Our target is a DUF732 domain-containing protein from Nocardia terpenica.

Target sequence: MTLTVTGDDLITKVRETAAAAPAFVYKHSECVNVERDSTGTLAGSCLIGKAVVALGIDPQAIFDRHNGDDAVTLMVTLGICHTRSEAAWLDRAQYEQDNGLGWGLAVKSADLFCPEIAGLSDAEQHALQAELVAARPR

Starting minibinder: VKYSKQELEDIAAMEKAKDDPEAMLKVLAGIWRRSIEGRKFARKLAHKHGVDMYDLMKYLQKNN

This is the structural model for those sequences.
């Protein structure tokens, strides 16, 4: 059975992952997609890595490559079909995580960056913009 | 933020290329291919200059 994962599937899982820990701030200067837990078992680490593993992709496949790739490189490497807008959304969410934004806000920033992915009205975009401005560190 | 000598050279190369999208992709691809640290920095510069990572990945695949 061939696992067929799309950029849309990955976005959905990233939203779920972030919603489970919206205040979580990823504290690394470098993103690692996967890391070994205390038992030695590979597991997802960053937002993208956790989402990819939760979709059933073997974390060893990620570990054996250049662990810490950006979302677009990772999708290409893993054969995850995606549109330009899906790539932009995922890249933005990862970028915001890597620069210290909590996971919930990182997803909101990606939604604003790619409103067509999130289906945001103009009013929703304005409200989201205000929220993000208020929440960002000075 | 403190940048290394190499990173300062990369920043300068991007500023020189900023008015030419193909030139920017070429600079970013060079940075990206240099090392794993280069991949991370190329992504940072791409974001700063509004270069889409989708386009960078397509450029890298085409100019392998």

All the structures and binding changes we discuss are computed; none has been measured.

We begin with R43K, in the binder's third helix. The arginine lies against the target's D70 and Q94 and forms salt bridges with its D91 and D98. Predicted affinity is far lower, and the complex has no reliable modelled arrangement. Lysine keeps the charge, so charge alone is not enough; perhaps its single amino group cannot span two carboxylates as arginine does.

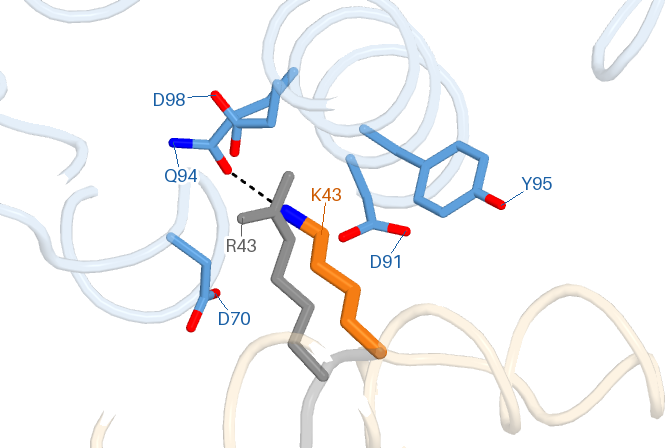
R43K near the target's D70, D91, Q94 and D98, with the old side chain gray, the new one orange and target residues blue. Here and below, any dashes link polar atoms that lie close in one sampled model; the text follows the consensus of the predictions, so the two can differ.

Next is K40Y/D55Q. The binder's K40, in helix 3, just grazes the target's E30, while its D55, in helix 4, makes a salt bridge with the target's R84. This variant is predicted to bind much more weakly, and its placement is uncertain. Both mutations remove a charge facing an opposite one, and we cannot divide the blame from this pair.

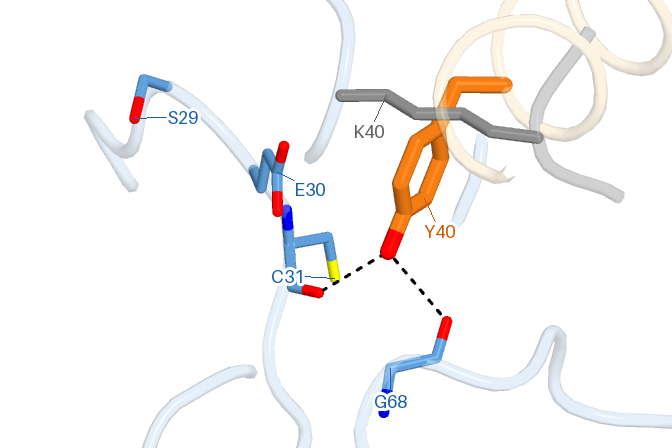
K40Y beside the target's S29, E30, C31 and G68.

Now take R39H, where the helix 3 arginine forms a salt bridge with D69 in a target loop. Predicted binding is sharply reduced, with no dependable docking. Histidine is shorter and mostly neutral, so it probably cannot sustain that ion pair.

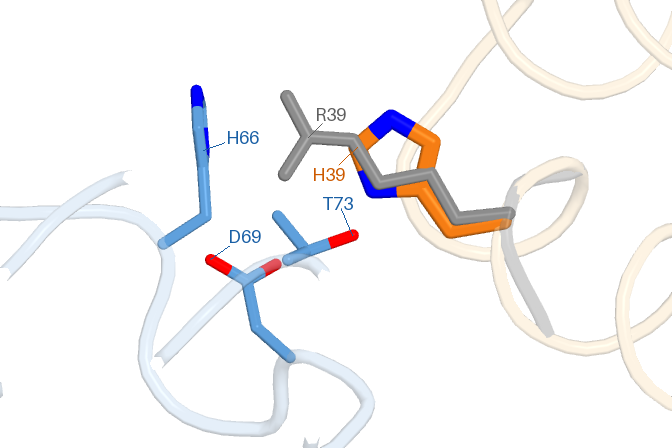
R39H laid onto the earlier design's pose, with the target's H66, D69 and T73.

D52F changes a binder loop residue that has a salt bridge to the target's R84. Predicted binding is essentially unchanged, so we keep the starting design. The phenylalanine rests against the target's R84, A87 and A88, and this nonpolar contact may roughly repay the lost salt bridge.

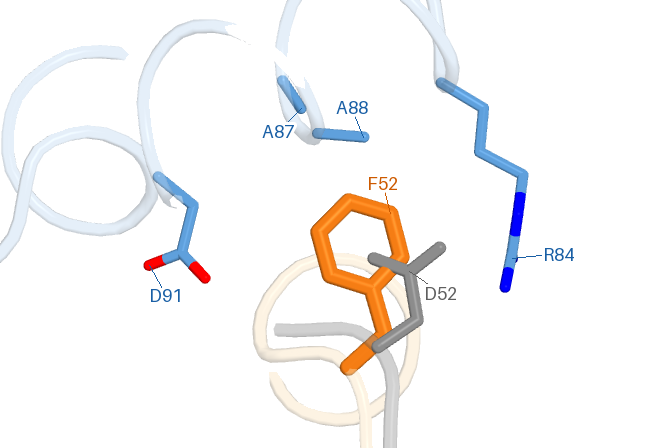
D52F with the target's R84, A87, A88 and D91.

What about K40Y alone, replacing the lysine that brushes the target's E30? Predicted affinity is much lower, and the binder finds no convincing position. This mutation is therefore damaging even without D55Q. So light a contact hardly explains it, though attraction to E30 or crowding by the ring could matter.

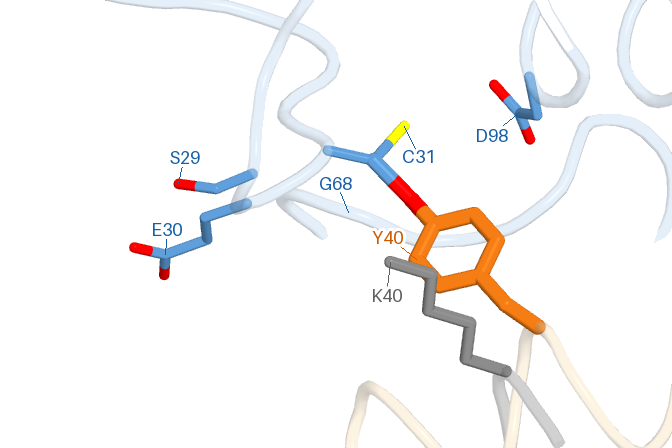
K40Y with the target's S29, E30, C31, G68 and D98.

E37A alters a helix 3 glutamate that has no lasting contact with the target. The variant is predicted to bind more tightly and becomes the best design so far. The alanine makes no steady contact either, but the binder's R39 gains a hydrogen bond to the target's H66. The effect looks indirect: alanine favors helices, and removing a negative charge may suit this acidic part of the target.

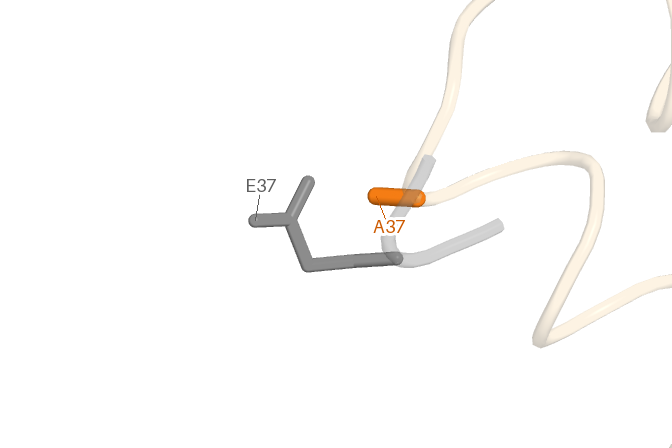
E37A, with no target residue close enough to be drawn.

With E37A in place, we come to I36M/K40N, both in helix 3. The isoleucine leans on the target's H66, and the lysine only skims its E30. Predicted binding is greatly reduced, leaving the complex poorly defined. Losing the lysine may again be costly, but the more flexible methionine could contribute too.

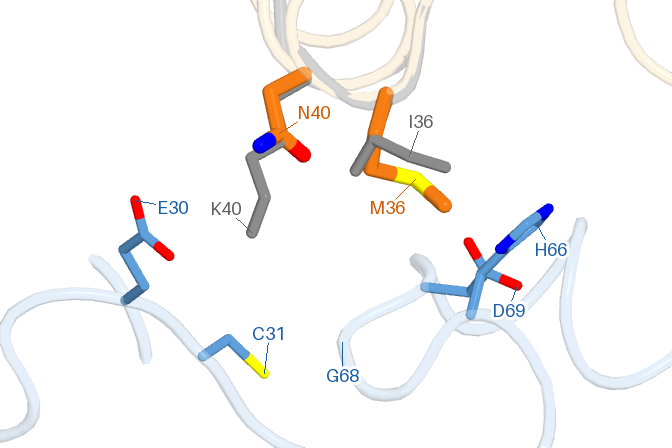
I36M/K40N laid onto the earlier pose, near the target's E30, H66, G68 and D69.

Y54D takes us to helix 4, where the tyrosine lies across the target's H82, T83, R84 and A87. Predicted affinity is far lower, with no trustworthy binding geometry. Aspartate might in principle pair with that arginine, but it apparently cannot replace the ring's broad surface.

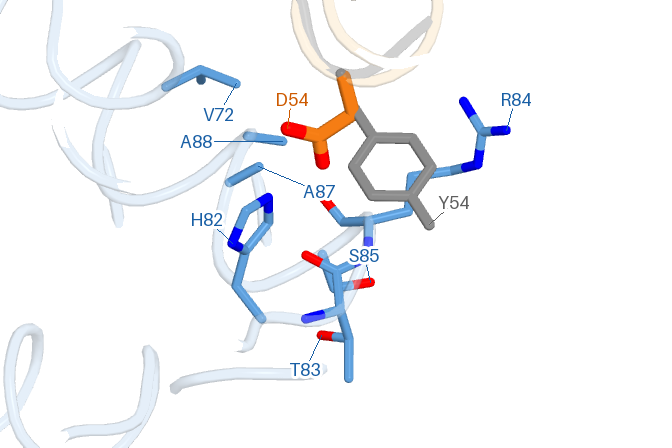
Y54D laid onto the earlier pose, with the target's H82, T83, R84 and A87.

Y54N puts a neutral amide in place of the same ring, against the same target residues. This too is predicted to bind much more weakly, without a settled position. Aspartate's charge thus seems unlikely to be the whole problem, since both side chains are small and polar.

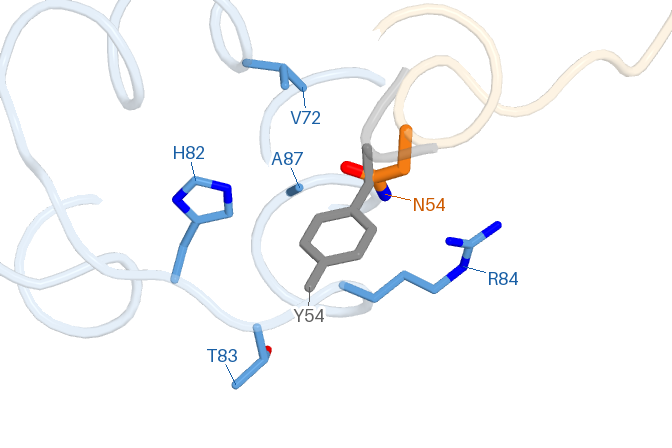
Y54N with the target's V72, H82, T83, R84 and A87.

Y54P swaps that tyrosine, and its contact with the target's H82 to R84 stretch and A87, for proline. Predicted binding falls steeply, and no clear docking emerges. Proline lacks the aromatic surface and may also disturb the binder's helix.

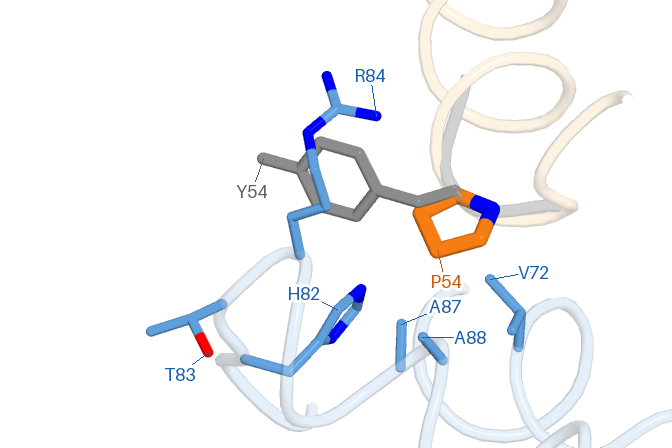
Y54P laid onto the earlier pose, near the target's H82, T83, R84 and A87.

Back in helix 3, consider R39F/R43M. The binder's R39 touches and hydrogen-bonds to the target's H66 and pairs with its D69. R43 contacts the target's D70, forms salt bridges with D91 and D98, and hydrogen-bonds to the D91 backbone. The variant is predicted to bind far more weakly and cannot be placed with confidence. Two hydrophobic side chains probably leave these carboxylates without partners, though we cannot separate their effects.

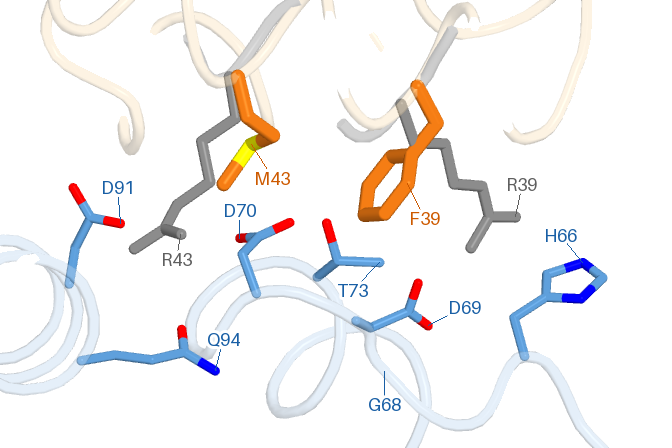
R39F/R43M laid onto the earlier pose, with the target's H66, D69, D70 and D91.

D55E lengthens the helix 4 aspartate that pairs with the target's R84 by one methylene. Predicted affinity drops heavily, and the modelled complex is unreliable. Since the charge is retained, this salt bridge may depend on precise reach.

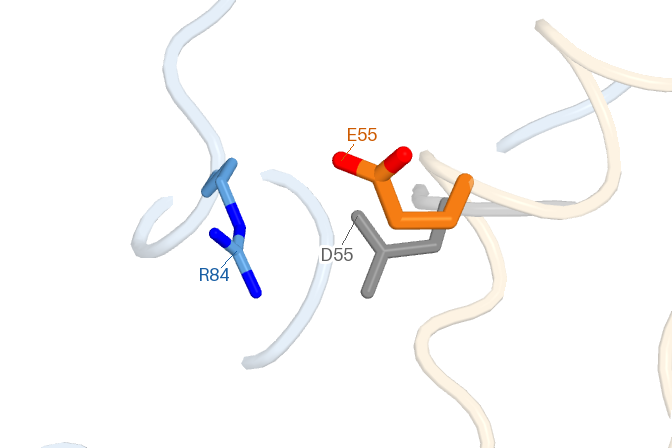
D55E beside the target's R84.

In H47Y, the original helix 3 histidine hydrogen-bonds to the target's D91 and sits against its Y95. Predicted binding is strongly reduced, with the binder's location in doubt. Tyrosine is longer and holds its polar group farther out, so it may not satisfy both neighbors.

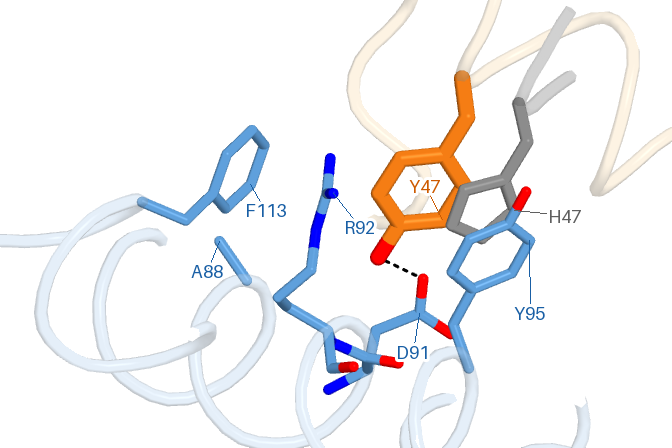
H47Y among the target's A88, D91, R92, Y95 and F113.

W32Y/R39E changes a helix 2 tryptophan, at this stage only in light contact with the target's T73, and the arginine that engages the target's H66 and D69. Predicted affinity is much lower, and no credible arrangement is found. Glutamate would be expected to repel D69, although the smaller ring at binder position 32 may share responsibility.

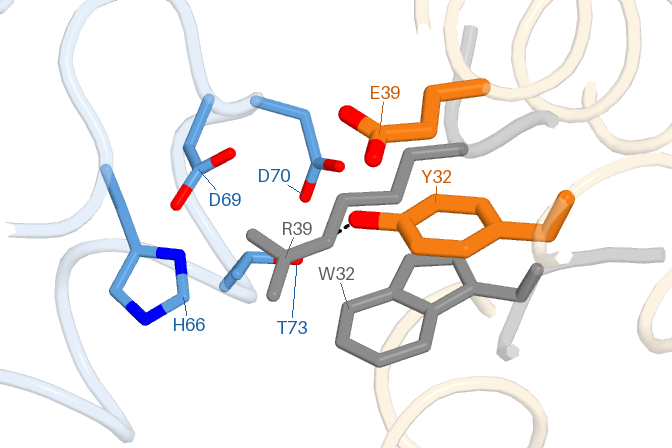
W32Y/R39E with the target's H66, D69, D70 and T73.

Y54A trims the tyrosine covering the target's H82, T83, R84 and A87 to a methyl group. The binder is predicted to bind far more weakly, again with no secure placement. Alanine suits a helix and carries no charge, so the missing side chain is the likeliest cause.

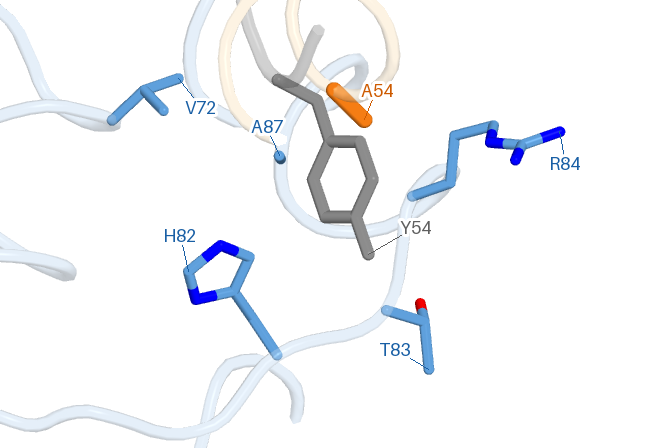
Y54A with the target's V72, H82, T83, R84 and A87.

R39Y/Y54F replaces the arginine facing the target's H66 and D69, and removes the hydroxyl from the ring on its H82, T83, R84 and A87. Predicted binding is greatly reduced, and the docking is unresolved. Every variant that has lost the binder's R39 has fared badly, so we cannot tell whether the hydroxyl matters.

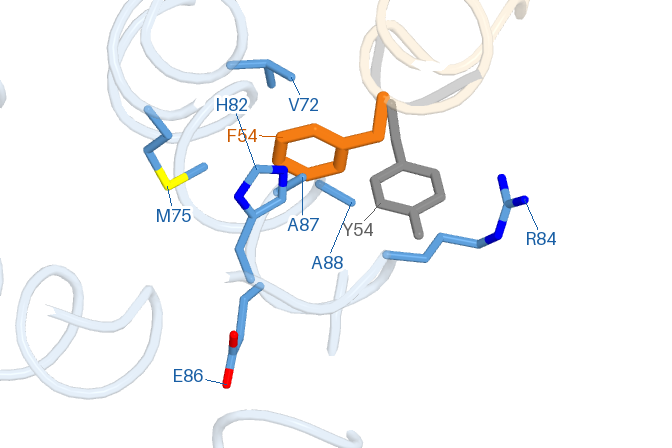
Y54F laid onto the earlier pose, near the target's V72, H82, R84 and A87.

D52L revisits the loop aspartate and its salt bridge to the target's R84. This variant is predicted to bind much more tightly, making E37A/D52L the best design so far. Leucine nestles against the target's R84, A88 and F113, and the binder's R43 gains contact with the target's Y95. The patch appears to welcome nonpolar carbon, while the binder's D55 remains available to pair with R84. Leucine reaches the target's F113 where phenylalanine did not, which suggests that shape matters, although phenylalanine was tried without E37A.

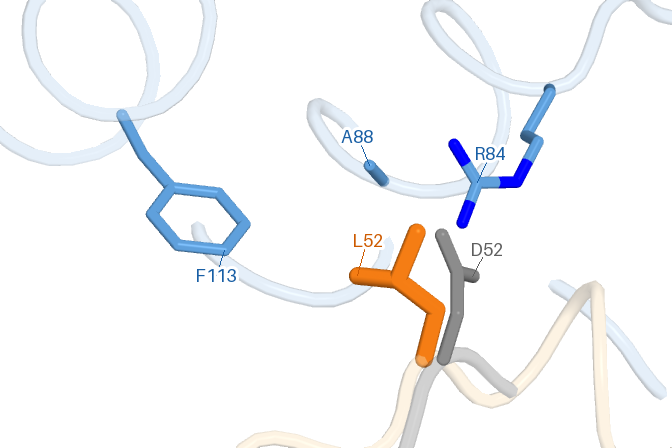
D52L with the target's R84, A88 and F113.

On that background comes R43N/M57H. The arginine contacts the target's D70 and Y95, hydrogen-bonds to its Q94 and forms salt bridges with its D91 and D98. The methionine, in helix 4, rests on the target's V72 and T73. Predicted affinity is higher, and both mutations join the best design so far.

The binder's N43 still touches the target's D70 and hydrogen-bonds to D91. Its H57 keeps the methionine's contacts, reaches the target's V76 and adds a hydrogen bond to T73, while its H47 now also presses against the target's D91. So the arginine's salt bridges are dispensable in this setting, despite the lysine result. Asparagine may fit well, or histidine may outweigh a loss; neither was tried alone.

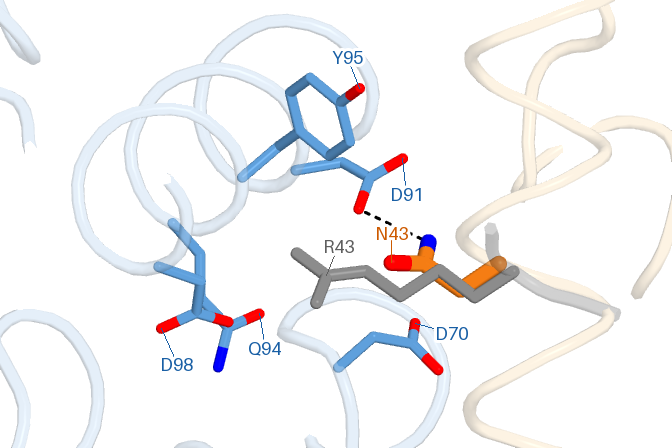
R43N with the target's D70, D91, Q94, Y95 and D98.

N64Q changes the binder's C-terminal residue, which has no persistent target contact. Predicted binding is about the same, and the mutation is not kept. Glutamine also stays clear of the target, as we might expect for a similar side chain at a loose end.

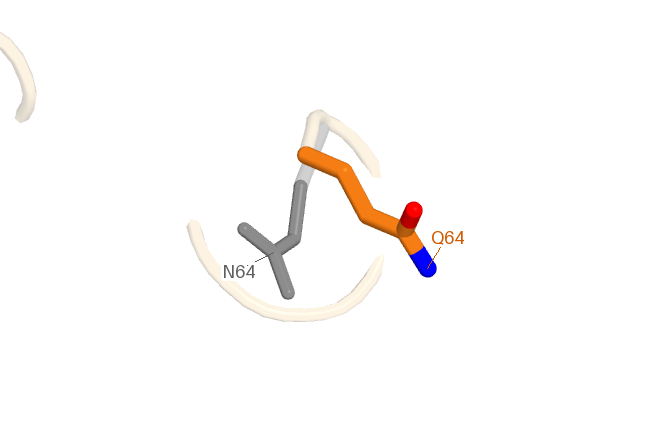
N64Q, with no target residue near enough to be drawn.

The best design overall is E37A/R43N/D52L/M57H. It is predicted to bind much more tightly than the starting design, and its interface is modelled with confidence.

Final sequence: VKYSKQELEDIAAMEKAKDDPEAMLKVLAGIWRRSIAGRKFANKLAHKHGVLMYDLHKYLQKNN

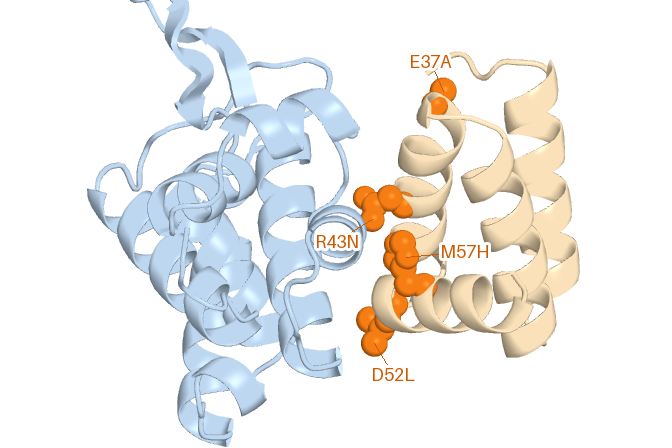
The whole final complex, with the target pale blue, the binder pale orange and the side chains that differ from the start as orange spheres.

So what does this target want? Along the binder's helix 3, the predictions favor polar partners for acidic residues: R39 for the target's D69, K40 for its E30, now a salt bridge, and H47 for its D91, next to Y95. Binder position 43 can offer D91 either arginine or, at least alongside H57, asparagine. Alanine is preferred to glutamate at position 37, away from the contact surface.

Around the target's R84, the predictions favor leucine at binder position 52, a large ring at 54, where tyrosine is the supported choice, and a short aspartate at 55. The binder's M53 and H57 cover the target's V72, with H57 also reaching T73 and V76. Its W32 and I36 contact the target's T73 and H66, though neither was changed alone.

The predictions argue against small side chains at binder position 54, replacing R39 or K40, and enlarging H47 to tyrosine. Even the conservative-looking R43K and D55E are predicted to bind far more weakly, so side-chain length and shape deserve as much care as charge.